The starting design is a 93-residue minibinder against glutamate decarboxylase from Bacillota. Its strands and loops lie across target strands and a neighbouring helix. Everything said here about structures and binding comes from computational prediction, not measurement.

Target sequence: MWTVVYVASGWEEAEMMKSRLAKEGLLVMLRTYTSGDSKSASYVEVLVPRLEAREAHSIIMQDIGTSRA

Starting design: DILDGYDISMSVEPIEAENLGSVVALVIVIPRLKSDPRKILIVNMWITQESATSATIVFQAVTGRIETKKVPFPMSYAELRRAAEEFIRRVLQ

This is the structural model for those sequences.
Amino acid sequence: MWTVVYVASGWEEAEMMKSRLAKEGLLVMLRTYTSGDSKSASYVEVLVPRLEAREAHSIIMQDIGTSRA
Amino acid sequence: DILDGYDISMSVEPIEAENLGSVVALVIVIPRLKSDPRKILIVNMWITQESATSATIVFQAVTGRIETKKVPFPMSYAELRRAAEEFIRRVLQ
């Protein structure tokens, strides 16, 4: 039901993306990804309901297209 | 080859697209340094179908590098992997 629409390097970036998508009315879940018990590789997945994935990607593409115009 | 030092995982997340100009897939690419597996690079790739035979890939490394490339469509997994690896080489330079 939930699908990944962005992978962030840490919580700060993930929270910014979550806030961006939530302002557009999307449900957003953040999940840290780690390899087993290790702290060696962590990043944060940003997920939305699958039915909202197209809209999420559209919003993300707008941001990426304008981030360093 | 600089990539010899990395284990690179790649996964493709397809998206139901109803029209041209929409994102049809997110590709997630995670190079992990073999000598220190805590060091990873995160690459997002968005694939947008532009026509029956063409697409655009937007590459983003979370370190800040963004590139756009026009490619033929459809692309095989191997072709996507090669495109990802070429981008990663540029990020690592």

Binder L26, I28, I42 and N44 line the target strand around V4 to V7, while binder V23, W46 and V58 meet the helix carrying H57, M61 and I64. Each candidate mutates the parent sequence, meaning the best binder so far.

## Position 14

The mutation P to E at position 14 replaces a strand proline that only grazes target R50. The candidate ranks far lower and cannot be reliably placed on the target. So faint a contact does not explain the loss.

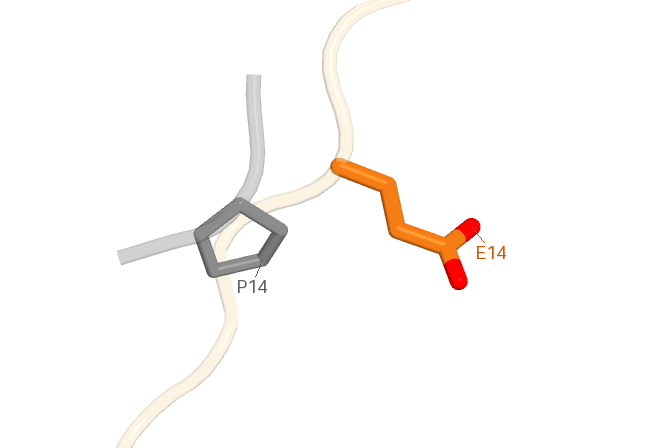
P to E at position 14, with the old side chain gray and the new one orange; target residues, blue in other close-ups, are too distant to appear. The close-ups each come from a single predicted structure, whose polar contacts are dashed; the discussion ignores those that don't recur across predictions.

## Position 44

Binder N44 rests against target Y6 and hydrogen-bonds to the backbone of V7. With N to V at position 44, computed binding drops sharply. No dependable complex emerges, possibly because valine's side chain cannot make that bond.

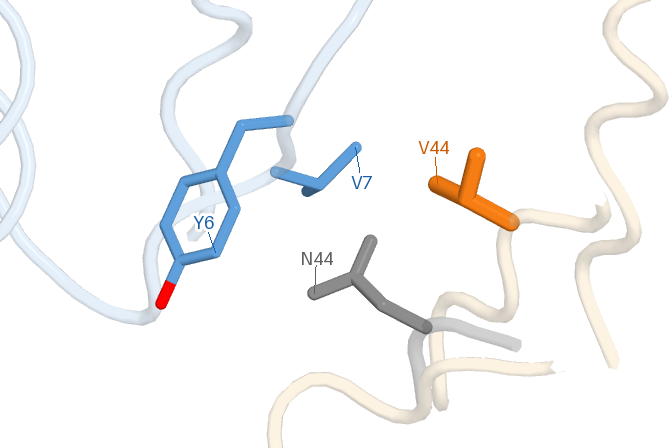
N to V at position 44, with target Y6 and V7.

## Position 42

I to L at position 42 reshapes a strand residue touching target V7, S9 and Y43. This candidate ranks worse, and its placement is uncertain. Leucine branches farther from the backbone and may fit this space poorly.

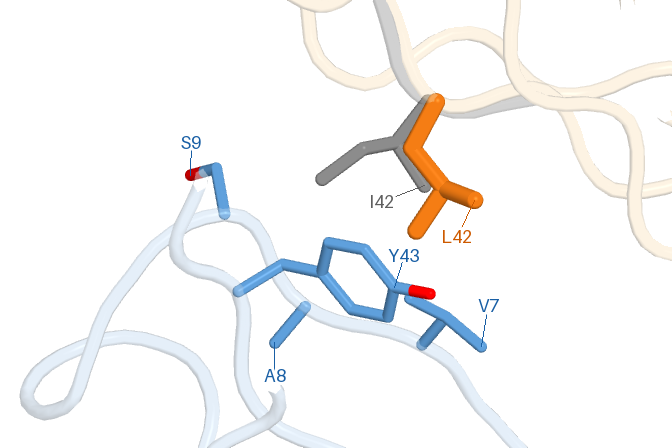
I to L at position 42, overlaid on the parent's pose, with target V7, A8, S9 and Y43.

## Position 46

Binder W46 nestles among target Y6, I60, M61 and I64 and hydrogen-bonds to H57. After W to H at position 46, the design ranks far worse. No clear binding arrangement is predicted; the smaller, more polar ring probably cannot fill this hydrophobic site.

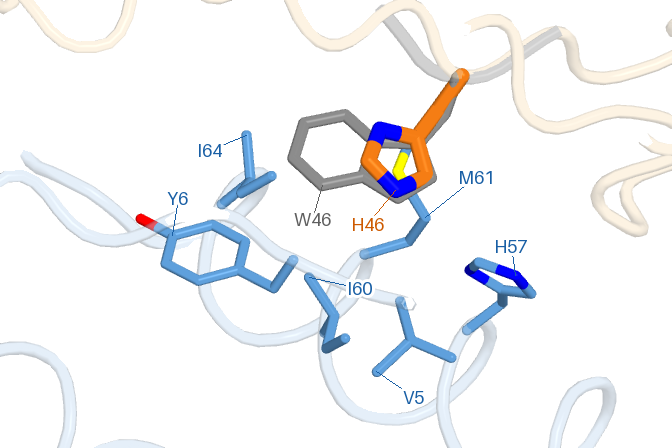
W to H at position 46, with target Y6, H57, I60, M61 and I64.

## Position 60

Q to K at position 60 replaces a glutamine that lies against target Y6 and hydrogen-bonds to it. Computed binding goes up, and K60 joins the parent sequence. Lysine keeps the hydrogen bond, touches target I64 and forms a salt bridge with target E13. Either its charge or its longer hydrocarbon stem could help.

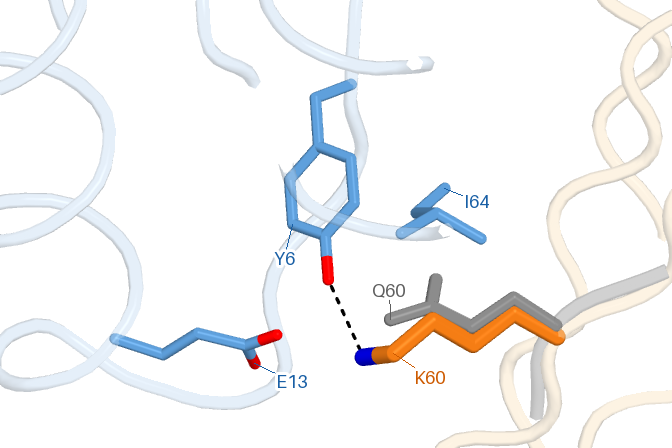
Q to K at position 60, with target Y6, E13 and I64.

## Position 38

Binder R38, in a loop, leans on target K39. R to S at position 38 leaves the ranking about level, so arginine stays. Serine just brushes target S40 and A41, suggesting that the long side chain contributes little.

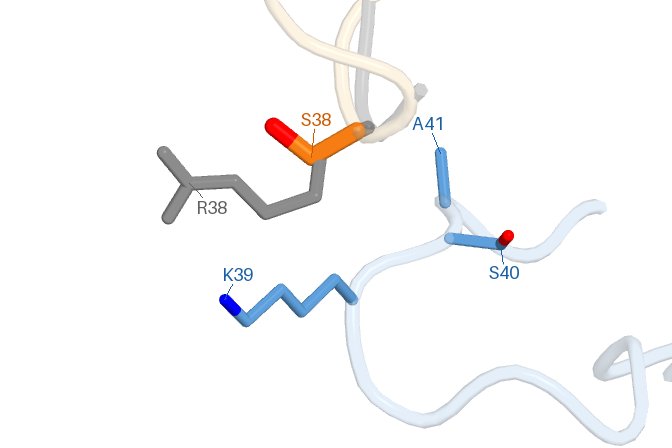
R to S at position 38, with target K39, S40 and A41.

## Position 11

S to R at position 11 changes a strand residue with no lasting target contact. The candidate ranks higher and becomes the parent sequence. Arginine forms a salt bridge with target E45, and binder N44 gains contact with target V7. Reaching a previously unpaired acid is the likely benefit.

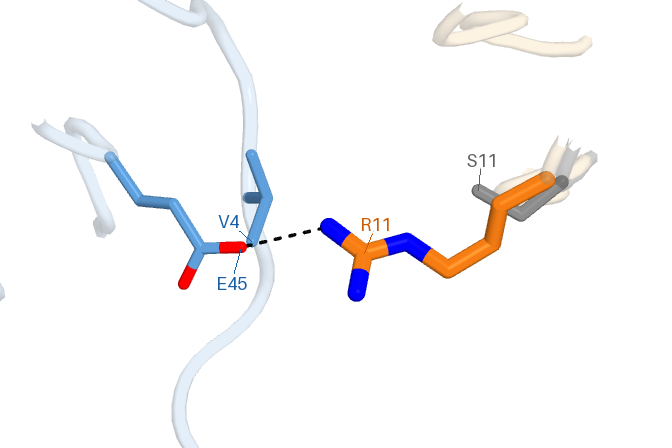
S to R at position 11, with target V4 and E45.

## Position 22

The binder's loop residue S22 only skims target R54. With S to E at position 22, computed binding rises, and the mutation is kept. Glutamate makes a salt bridge with R54, probably the source of the gain. Binder E18 also meets R54 and binder P37 forms a backbone hydrogen bond with target A41, while binder N44 loses its added V7 contact.

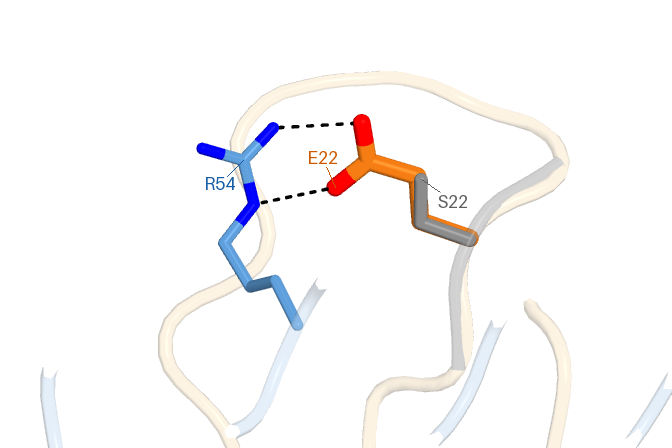
S to E at position 22, with target R54.

## Position 38 again

R to S at position 38 now removes an arginine touching target K39 and S40. Computed binding is essentially unchanged, and the parent sequence stands. Serine makes only glancing contact with target K39 to A41, apparently at little cost.

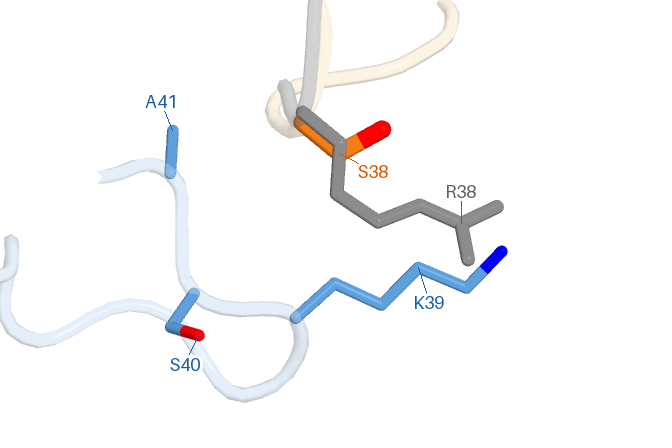
R to S at position 38, beside target K39, S40 and A41.

## Position 44 again

N to E at position 44 replaces the asparagine that touches target Y6 and bonds to the V7 backbone. The candidate ranks far lower. Yet glutamate keeps both interactions and also presses against V7. Contacts shift elsewhere: binder I30 and R32 reach target Y33 and S35, while binder P37 and I42 lose target A41 and S9. These shifts offer no clear explanation, but partly burying a longer, charged side chain may be costly.

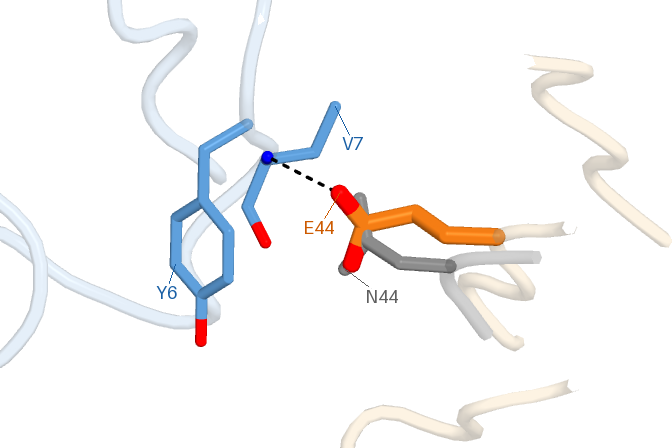
N to E at position 44, with target Y6 and V7.

## Position 15

I to V at position 15 trims a loop residue lying against target R54 and H57. The design ranks better, so V15 is carried forward. Valine touches the same residues, and the bond from binder P37 to target A41 disappears. The contacts leave the gain unexplained.

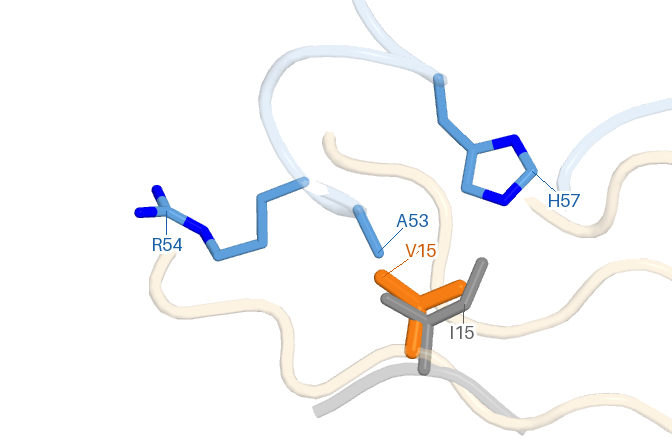
I to V at position 15, with target A53, R54 and H57.

## Position 38 revisited

Binder R38 still meets target K39 and S40. R to S at position 38 ranks about even with the parent sequence and is not adopted. Serine retains contact with S40, and this site again seems tolerant.

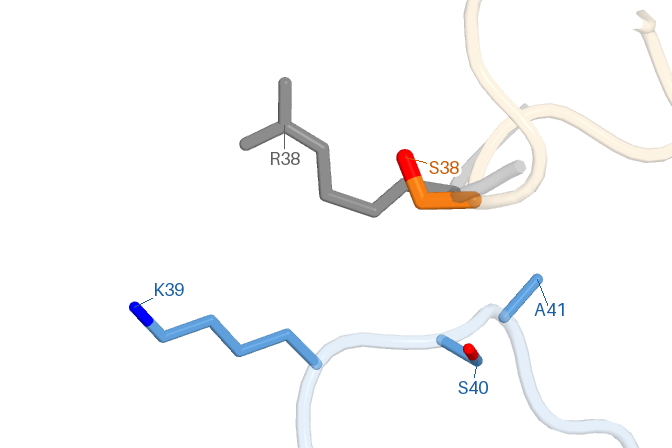
R to S at position 38, near target K39, S40 and A41.

## Position 42 again

I to A at position 42 shortens the side chain touching target V7, S9 and Y43. Computed binding holds steady, and isoleucine stays. Alanine keeps only Y43, and binder N44 and I66 lose some packing, but binder E13 and R32 gain hydrogen bonds to target T3 and Y33. These may compensate, even as binder R11 nears the like-charged target R31.

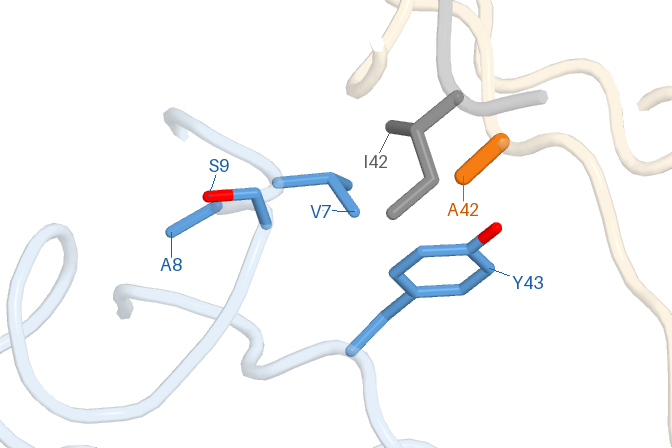
I to A at position 42, with target V7, A8, S9 and Y43.

## Position 60 again

Binder K60 hydrogen-bonds to target Y6 and pairs with target E13. K to L at position 60 makes little difference to the ranking, and lysine remains. Leucine simply rests against Y6, so hydrophobic contact may substitute for the polar interactions.

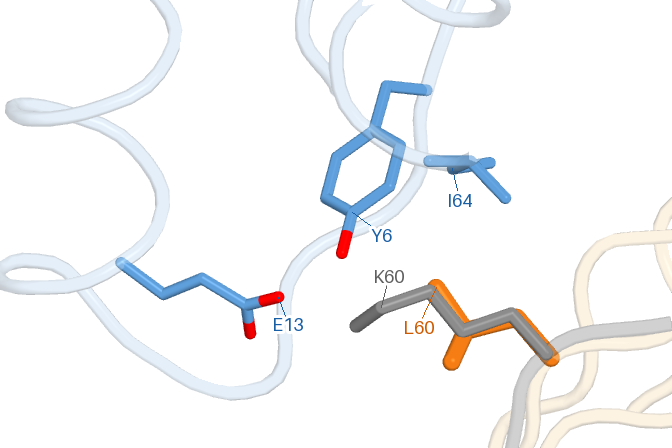
K to L at position 60, with target Y6, E13 and I64.

## Position 46 again

W to H at position 46 replaces the ring spanning target Y6, H57, I60, M61 and I64. Computed binding falls steeply. Histidine reaches only M61, and binder K60 loses its salt bridge to target E13. Tryptophan's breadth appears necessary to link the target's strand and helix.

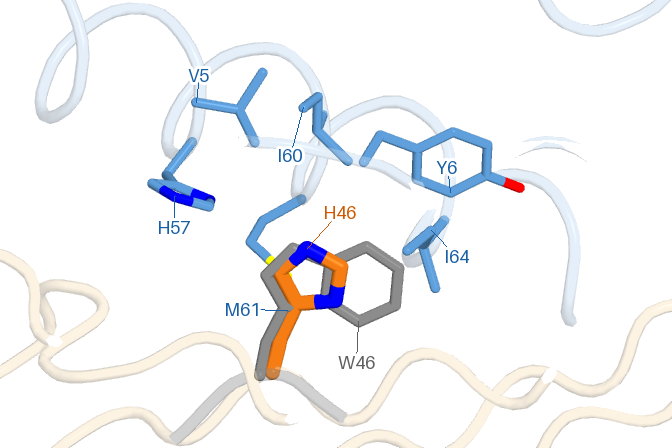
W to H at position 46, among target Y6, H57, I60, M61 and I64.

## Position 23

Binder V23 sits in a loop against target H57 and M61. V to Q at position 23 ranks lower. Glutamine keeps only H57, binder V15 loses its helix contacts, and binder E18 no longer lies against target R54. A longer, polar side chain may displace the loop.

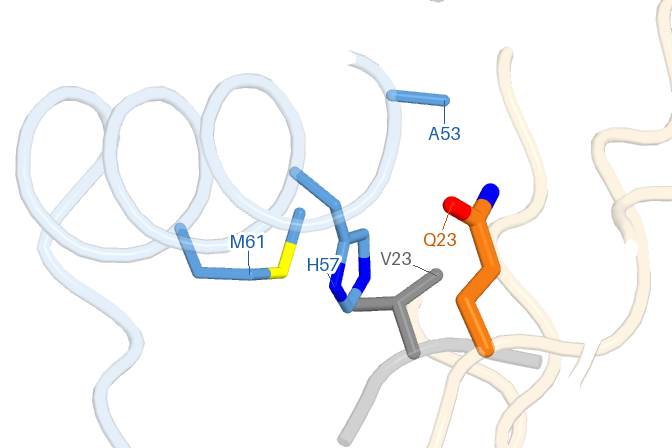
V to Q at position 23, with target A53, H57 and M61.

## Position 18

E to Q at position 18 neutralizes a loop residue that touches target R54 and forms a salt bridge with it. The ranking hardly moves, and glutamate is retained. Glutamine keeps the contact without the bridge, perhaps dispensable because binder E22 also pairs with R54.

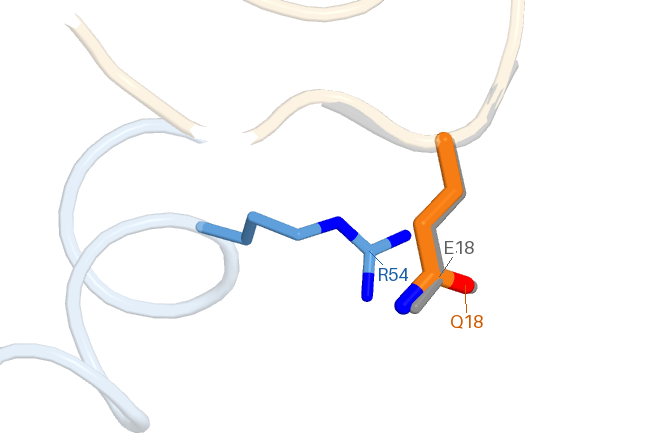
E to Q at position 18, with target R54.

## Position 23 again

V to I at position 23 enlarges the residue facing target H57 and M61. Computed binding goes down. Isoleucine preserves both contacts, so the cause is unclear, though the glutamine result also suggests limited room.

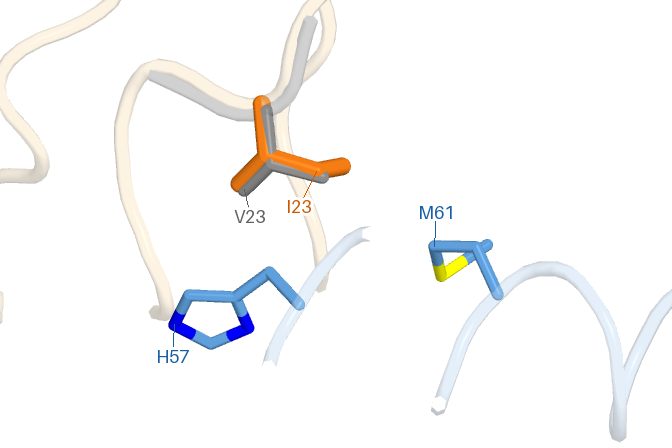
V to I at position 23, with target H57 and M61.

## Position 40

I to S at position 40 alters a strand residue resting on target A41. The candidate ranks worse. Serine makes no persistent target contact, probably being too short and polar to cover this patch.

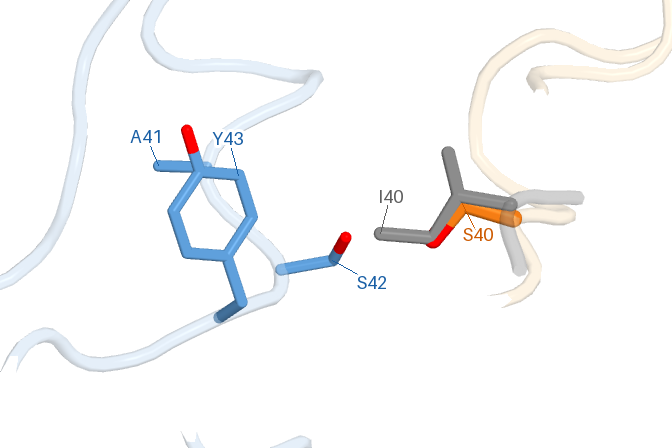
I to S at position 40, with target A41, S42 and Y43.

## What the predictions favor

The best design ranks far above the start. It combines S to R at position 11, I to V at position 15, S to E at position 22 and Q to K at position 60.

Final sequence: DILDGYDISMRVEPVEAENLGEVVALVIVIPRLKSDPRKILIVNMWITQESATSATIVFKAVTGRIETKKVPFPMSYAELRRAAEEFIRRVLQ

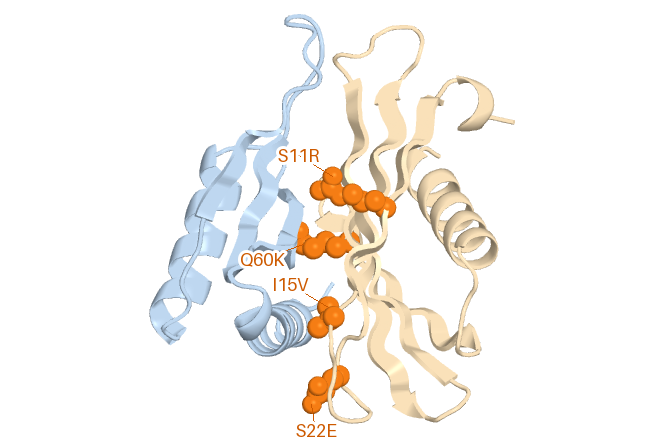
The final complex, with the target pale blue, the binder pale orange and side chains that differ from the start as orange spheres.

The predictions favor a binder centred on W46, whose broad ring spans target Y6 and the helix, and N44, whose small neutral amide bonds to the target's V7 backbone. They prefer compact valines at binder positions 15 and 23 against the helix, and hydrophobic I40 against the target loop. Around this core, they reward complementary charges: binder R11 for target E45 and binder E22 for target R54.

Binder position 60 does about equally well with lysine or leucine, while position 38 tolerates serine, 18 glutamine and 42 alanine. The mutations to avoid most are histidine at 46, valine or glutamate at 44, and glutamate in place of P14. Leucine at 42, glutamine or isoleucine at 23, and serine at 40 also lower computed binding.